# Shaping a minibinder for a Vagococcus NTPase

The target, an NTPase from Vagococcus: MKFFLEGPKLIGKSTLIREQLLMTDYRVGGFYVQRLLSENDQVMGFQLRSAESLLLKTSSYEWTEEACFLRRVNGQMVPDLKVFENVGRHLLEQAVNQSFDVILLDEIGGLELQVPDFYRPLLQLLNSSQKIIGVYKSFENYQQLARRQRVKVTAQRREIERLIHGSCLTVDDHLDRTTAKVSDYLNGSI

The starting binder: MTEEQKEKEAEFFRMAEYARENDDPELMEELKRQIKAFNEKYKDAPDKPYIVFDSLTKQVLRVVN

Predicted complex (target, then binder):
């Protein structure tokens, strides 16, 4: 079973999922994204993290430059796709090969789909019997990414959308309804 | 964060700026050591202050969950 949120940036999709996962005693596999901020709270980069680290109180203290897949350099976000070949691939292989209660995929549908060594195990995971919750990059957010980064993953996005069809909720400003649906999914009610 | 943690964080940002402006690799290595000690010292703090140094951009950054 799969359940994905999509919607505008900064509407709180990832926070909502994380808060609901923290109310469970689930062993969580997969990944999430952490922001890296300047002193003035400007977004300077993004790193990929194991979902297990999200739920462990000490897990956020380690920095590995190998997990930073976007860096702001001279005002521009510069990707490092090797992160998906290495860290990302490893996390997806663990999700396929180990027994987790739920797999977190936060966020998919962008830069990572350019990397066959990430994309293939992602498809394998999405075709599995694993319980999956995540965030899927909306078409609107993909268009912005595609223009800025000259990214073309339309075919890959189409295949993912085929696999998650009927399992992707567009989030609006009624977060209470979204929270209830996430909670119901995690509890097995839907 | 406590006031002590905030003051140390501000010091790290200042050290990084100075090291970049002066191209001072020894100060950058010292900064990395101090950041590591800071994160270890406060690893169990309720606010979980977590600071990193990015060697490619030579910047101090805050990690946000």
């Amino acid at each position: 079973m799969k359940f994905f949120l999509e919607g505008p940036k900064l509407i709180g999709k990832s926070t909502l999922i994380r808060e609901q996962l923290l109310m469970t005693d689930y062993r969580v596999g997969g990944f999430y994204v952490q922001r890296l901020l300047s002193e003035n709270d400007q977004v300077m980069g993004f790193q990929l993290r194991s979902a297990e680290s999200l739920l462990l109180k000490t897990s956020s203290y380690e920095w590995t430059e190998e997990a930073c897949f976007l860096r702001r350099v001279n005002g521009q976000m510069v990707p490092d796709l090797k992160v998906f070949e290495n860290v990302g691939r490893h996390l997806l292989e663990q999700a396929v090969n180990q027994s987790f209660d739920v797999i977190l995929l936060d966020e998919i549908g962008g830069l990572e789909l350019q990397v066959p060594d990430f994309y293939r195990p992602l498809l394998q995971l999405l075709n599995s019997s694993q319980k999956i919750i995540g965030v899927y990059k909306s078409f609107e957010n993909y268009q912005q990414l595609a223009r800025r980064q000259r990214v073309k993953v339309t075919a890959q996005r189409r295949e993912i959308e085929r696999l998650i069809h009927g399992s992707c909720l567009t989030v609006d400003d009624h977060l209470d309804r979204t929270t209830a649906k996430v909670s119901d999914y995690l509890n097995g009610s839907i | 964060m406590t006031e002590e943690q905030k003051e140390k964080e501000a010091e790290f940002f200042r050290m990084a700026e100075y090291a970049r402006e002066n191209d001072d690799p020894e100060l950058m290595e010292e900064l990395k050591r101090q950041i590591k000690a800071f994160n270890e010292k406060y690893k169990d703090a309720p606010d979980k202050p977590y600071i990193v140094f990015d060697s490619l951009t030579k910047q101090v950054l805050r990690v946000v969950n």

All structures and binding outcomes here are computed predictions, not measurements.

## 1. Positions 54 and 65

The binder changes D to N at position 54 and N to K at position 65. D54 lies against target W63 and forms a salt bridge with R71, near the like-charged E65. Binder N65 hydrogen-bonds to target Q34. Is this variant predicted to bind better than the starting reference?

No, it is predicted worse. Neutral N54 hydrogen-bonds to the W63 backbone but has no salt bridge, and K65 only grazes the target. The binder shifts, and its F53 and S55 lose their hydrogen bonds. Either replacement may have removed an anchor.

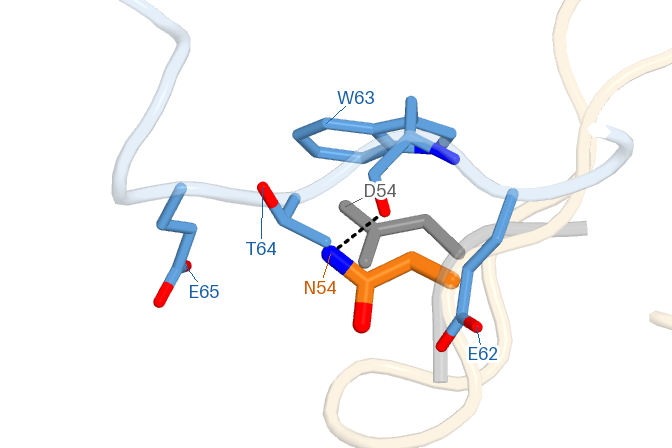
D to N at position 54 near target W63 and E65, with the old binder laid onto the new pose, the old side chain gray, the new orange and target residues blue. In every panel, a dashed line is a polar contact in that particular model; the text goes by what most predictions agree on, which may be fewer bonds.

## 2. Positions 5 and 13

The replacements are Q to M at position 5 and F to Y at position 13, both in the first helix. Q5 has no steady target contact, while F13 rests on target S38 and E39. Does the modelled variant hold on more tightly?

Seemingly yes, and it becomes the reference, carrying both replacements forward. M5 still makes no steady contact, and Y13 touches only E39, so the contacts do not explain the gain.

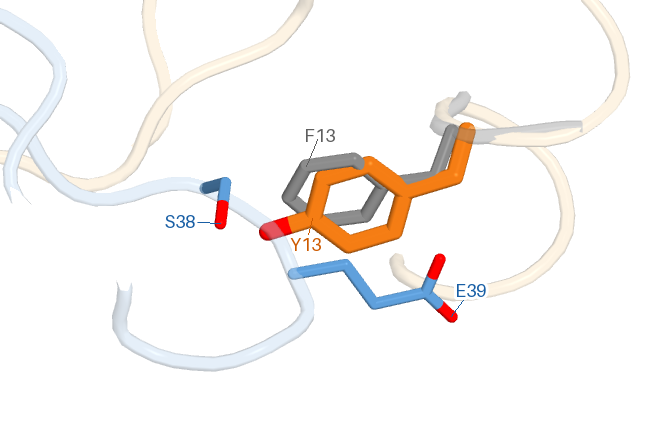
F to Y at position 13 beside target S38 and E39.

## 3. Positions 13 and 50

This variant has Y to F at position 13 and Y to W at position 50. Y13 touches target E39, and Y50, in the first strand, touches target Y61 and E62. Is it computed to bind more tightly than the reference?

No, about as tightly, so the reference stays. F13 regains target S38, and W50 lies against target S59 and Y61. These aromatic rings appear to do similar jobs.

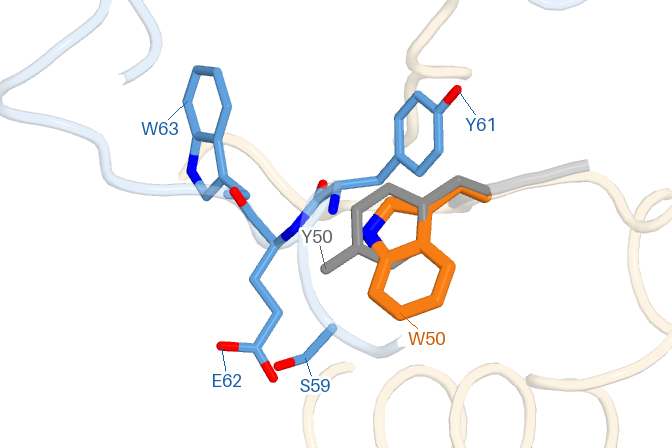
Y to W at position 50 with target S59, Y61, E62 and W63.

## 4. Positions 13 and 53

Next come Y to N at position 13 and F to W at position 53. Y13 contacts target E39, and F53 hydrogen-bonds through its backbone to target W63. Is this a predicted gain or loss?

Seemingly neither, and the reference stands. N13 still reaches E39, suggesting that this contact needs no ring. W53 keeps the backbone bond, which does not directly involve the side chain.

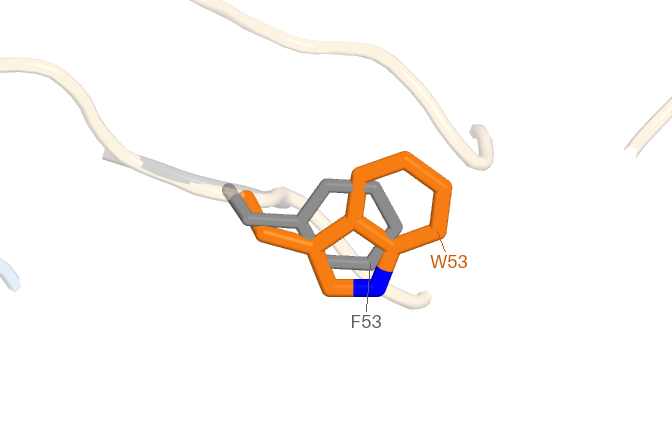
F to W at position 53, with no target residue close enough to draw.

## 5. Positions 52 and 54

The first strand takes V to A at position 52 and D to K at position 54. Both old residues touch target W63, and D54 pairs with target R71. What would you expect?

Expect far weaker binding, with no reliable placement on the target. The variant is dropped. Lysine may be repelled by R71, and alanine offers W63 less surface, but this pair cannot separate the effects.

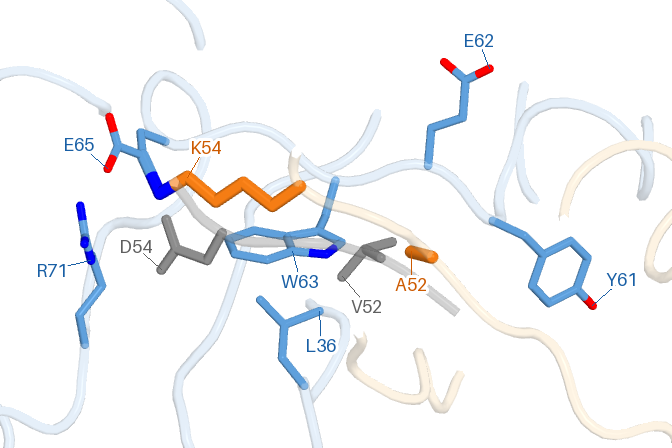
V to A at position 52 and D to K at position 54 near target W63, E65 and R71.

## 6. Positions 50 and 52

Here the replacements are Y to P at position 50 and V to A at position 52. Y50 contacts target Y61 and E62, and V52 contacts target W63. Is this predicted to be the better binder?

No, it is predicted comparable, leaving the reference in place. P50 still meets target Y61, and A52 still meets W63. Since alanine is tolerated here, charge reversal at position 54 probably drove the previous loss.

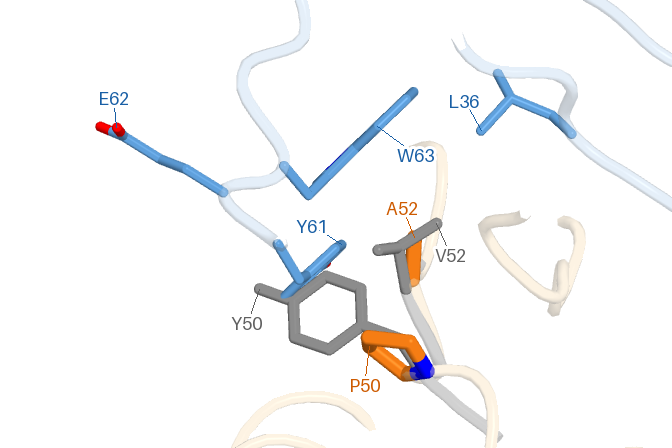
Y to P at position 50 and V to A at position 52 beside target Y61 and W63.

## 7. Positions 13 and 65

The binder takes Y to M at position 13 and N to V at position 65. Y13 touches target E39. In the reference, N65 rests on target R18 and hydrogen-bonds to Q34. Does the modelled grip tighten?

Seemingly not; it loosens, and the reference is kept. M13 retains E39, while V65 lies against target Y61 instead. Valine's side chain cannot hydrogen-bond, making position 65 the likelier cause.

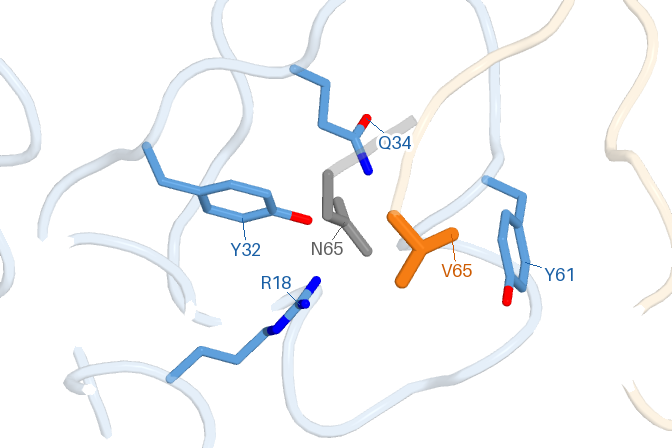
N to V at position 65 with target R18, Q34 and Y61.

## 8. Positions 53 and 57

This variant has F to L at position 53 and T to E at position 57. F53 makes a backbone bond to target W63, and the loop residue T57 brushes target R71, R72 and V73. Is computed binding tighter than the reference's?

No, it is less tight, so neither replacement stays. E57 forms no salt bridge despite the nearby arginines. L53 loses the backbone bond, and binder S55 loses its bonds to target E65, suggesting a disturbed strand and loop.

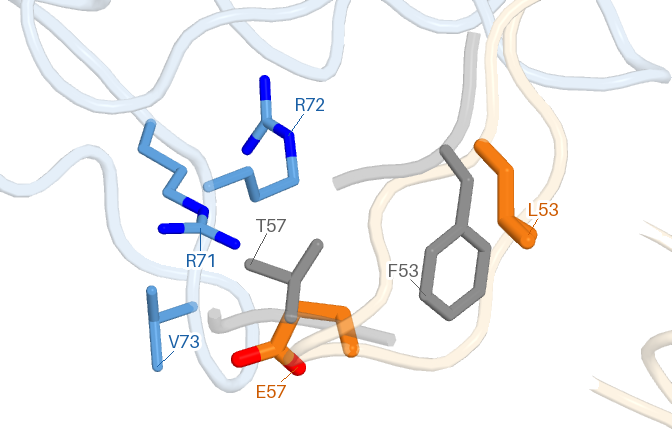
F to L at position 53 and T to E at position 57, with target R71, R72 and V73.

## 9. Positions 57 and 61

The replacements are T to I at position 57 and L to V at position 61. T57 skims target R71 through V73, while L61, in the second strand, sits on target L36, L37 and M44. Is the prediction a gain or a loss?

Seemingly a loss, and the reference remains. I57 settles against target M44 and R71, and V61 keeps leucine's partners, but binder F53 loses its backbone bond. The shorter valine may fill this hydrophobic patch less well, though I57 could also be responsible.

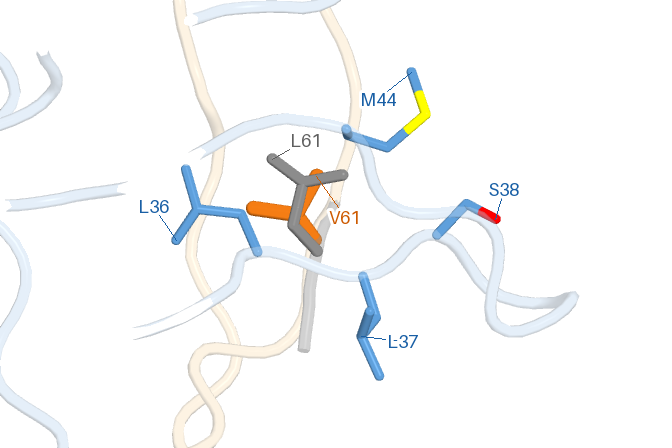
L to V at position 61 against target L36, L37 and M44.

## 10. Positions 62 and 65

Now come R to V at position 62 and N to W at position 65. R62 hydrogen-bonds to the backbone of target L37 and S38 and forms a salt bridge with D41. N65 contacts target R18 and Q34. What would you expect?

Expect much weaker binding; the variant is discarded. The binder shifts, leaving V62 grazing target Y61 and W65 against target W63. These hydrophobic side chains probably cannot substitute for the polar links that position the strand.

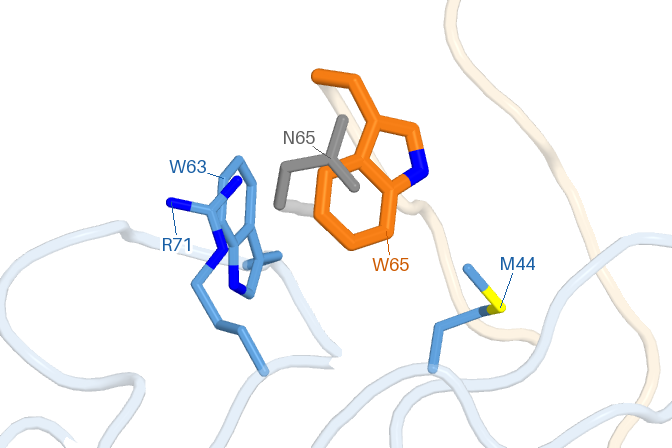
N to W at position 65 near target M44, W63 and R71, with the old binder laid onto the new pose.

## 11. Positions 54 and 56

The binder changes D to I at position 54 and L to I at position 56. Both old residues touch target R71, and D54 also touches target W63. Is this predicted to be the better binder?

No, it is predicted worse, and the reference holds. I54 keeps only W63, I56 contacts target E65 instead, and binder F53 and S55 lose their hydrogen bonds. Nonpolar contact apparently does not make up for the salt bridge to R71.

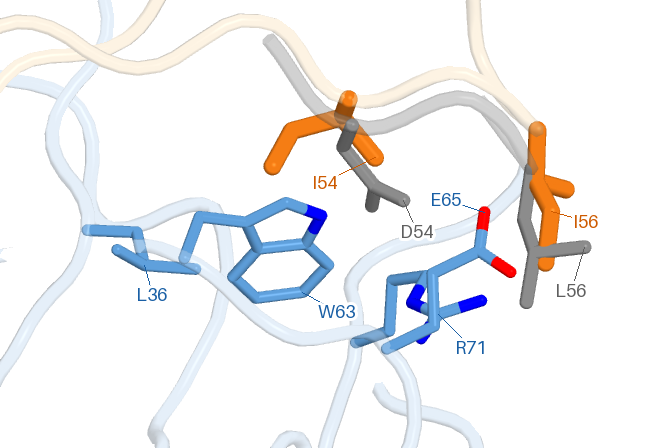
D to I at position 54 and L to I at position 56 with target W63, E65 and R71.

## 12. Positions 59 and 60

The second strand takes Q to Y at position 59 and V to W at position 60. Q59 lightly touches target M44, and V60 has no steady target contact. Does the modelled variant hold on more tightly?

Seemingly not; its grip loosens greatly, and no dependable bound arrangement emerges. It is set aside. The sparse original contacts do not explain this, although two bulky rings might disrupt the binder's own hairpin.

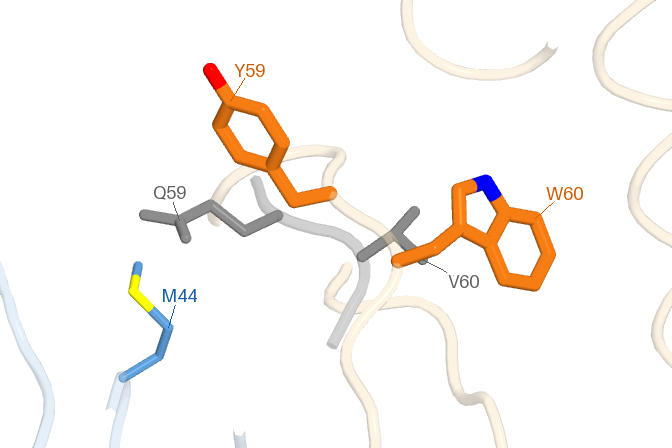
Q to Y at position 59 and V to W at position 60 near target M44.

## 13. Positions 53 and 62

This variant has F to I at position 53 and R to N at position 62. F53 bonds to target W63, while R62 engages target L37, S38 and D41. Is it computed to bind more tightly?

No, far less tightly, so the reference is retained. The binder docks differently and its strands trade partners: I53 pairs backbone to backbone with target L37, and N62 with target W63. Losing the salt bridge to D41 may help unsettle the original orientation.

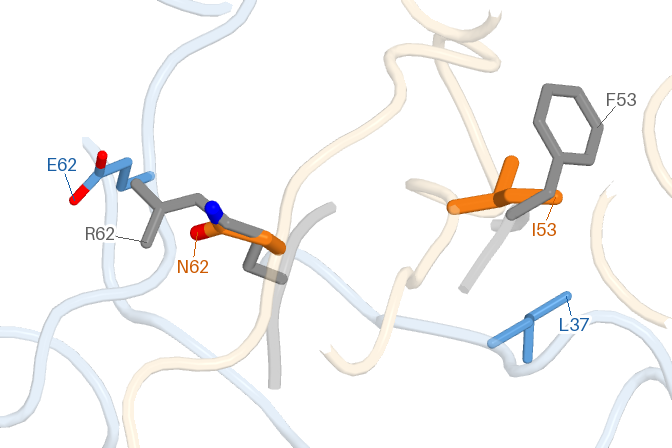
F to I at position 53 and R to N at position 62 with target L37 and E62, the old binder laid onto the new pose.

## 14. Positions 54 and 57

The replacements are D to N at position 54 and T to Y at position 57. D54 contacts target W63 and R71, and T57 brushes target R71 through V73. Is this a predicted gain or loss?

Seemingly a large loss, and neither is kept. Y57 reaches target M44 and R72 and hydrogen-bonds to their backbones, but N54 lacks the salt bridge. Binder F53 and S55 lose their bonds, as with N54 and I54 earlier, suggesting that aspartate steadies this stretch.

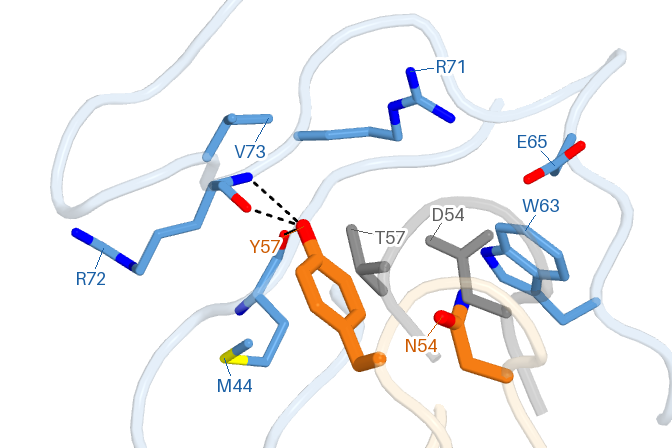
D to N at position 54 and T to Y at position 57 with target M44, W63, R71 and R72.

## 15. Positions 50 and 51

The first strand takes Y to E at position 50 and I to M at position 51. Y50 rests on target Y61 and E62, and I51 has no steady target contact. What would you expect?

Expect stronger binding, probably, and both replacements enter the reference. E50 forms a salt bridge with target R49, and binder K36 gains one with target E62. M51 makes no steady contact. The new charge pairs plausibly outweigh the loss of binder F53's backbone bond, though neither replacement is tested alone.

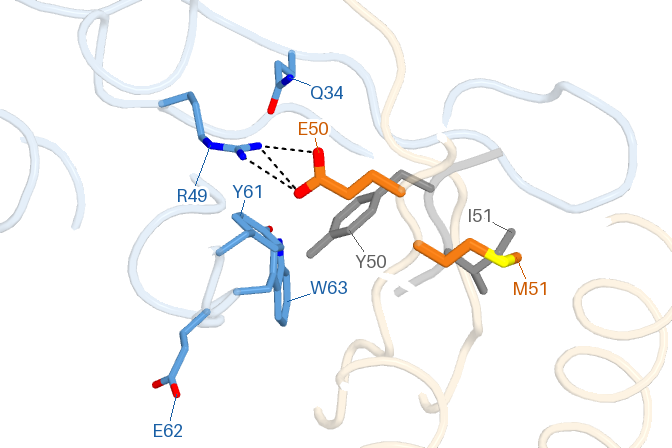
Y to E at position 50 and I to M at position 51 with target R49, Y61 and E62.

## What this target wants

The best design carries M5, Y13, E50 and M51 and is predicted to bind far better than the start: MTEEMKEKEAEFYRMAEYARENDDPELMEELKRQIKAFNEKYKDAPDKPEMVFDSLTKQVLRVVN

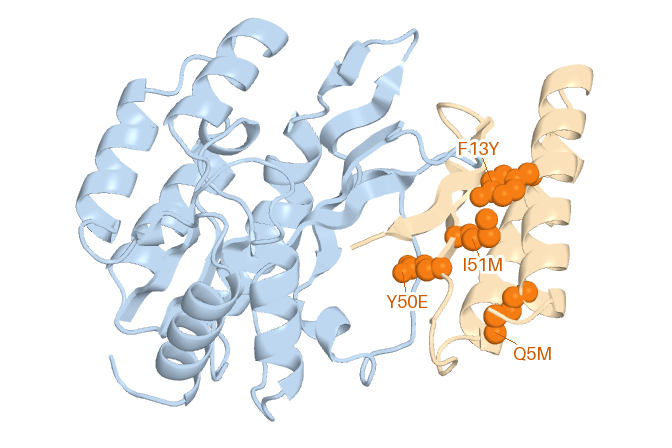
The final complex, with the target pale blue, the binder pale orange and side chains that differ from the start as orange spheres.

Because replacements come in pairs, preferences at single positions are inferences. The predictions favor a two-stranded binding surface with complementary charges: binder D54 against target R71, R62 against D41, E50 against R49, and K36 against E62.

They also favor keeping binder S55 and N65 as hydrogen-bond partners for target E65 and Q34, respectively. Hydrophobic L61 and V63 cover the target patch around L36, while the backbones of binder R62 and V64 pair with target L37 and R35. Positions 13 and 50 accept varied side chains, and position 52 needs only a small nonpolar one against target W63.

The predictions disfavor removing or reversing the charge at binder position 54, replacing R62 or N65, and placing bulky rings at both 59 and 60. Variants with leucine or isoleucine at 53, or with T57 replaced, also fare worse, even when the new side chain at 57 adds contacts.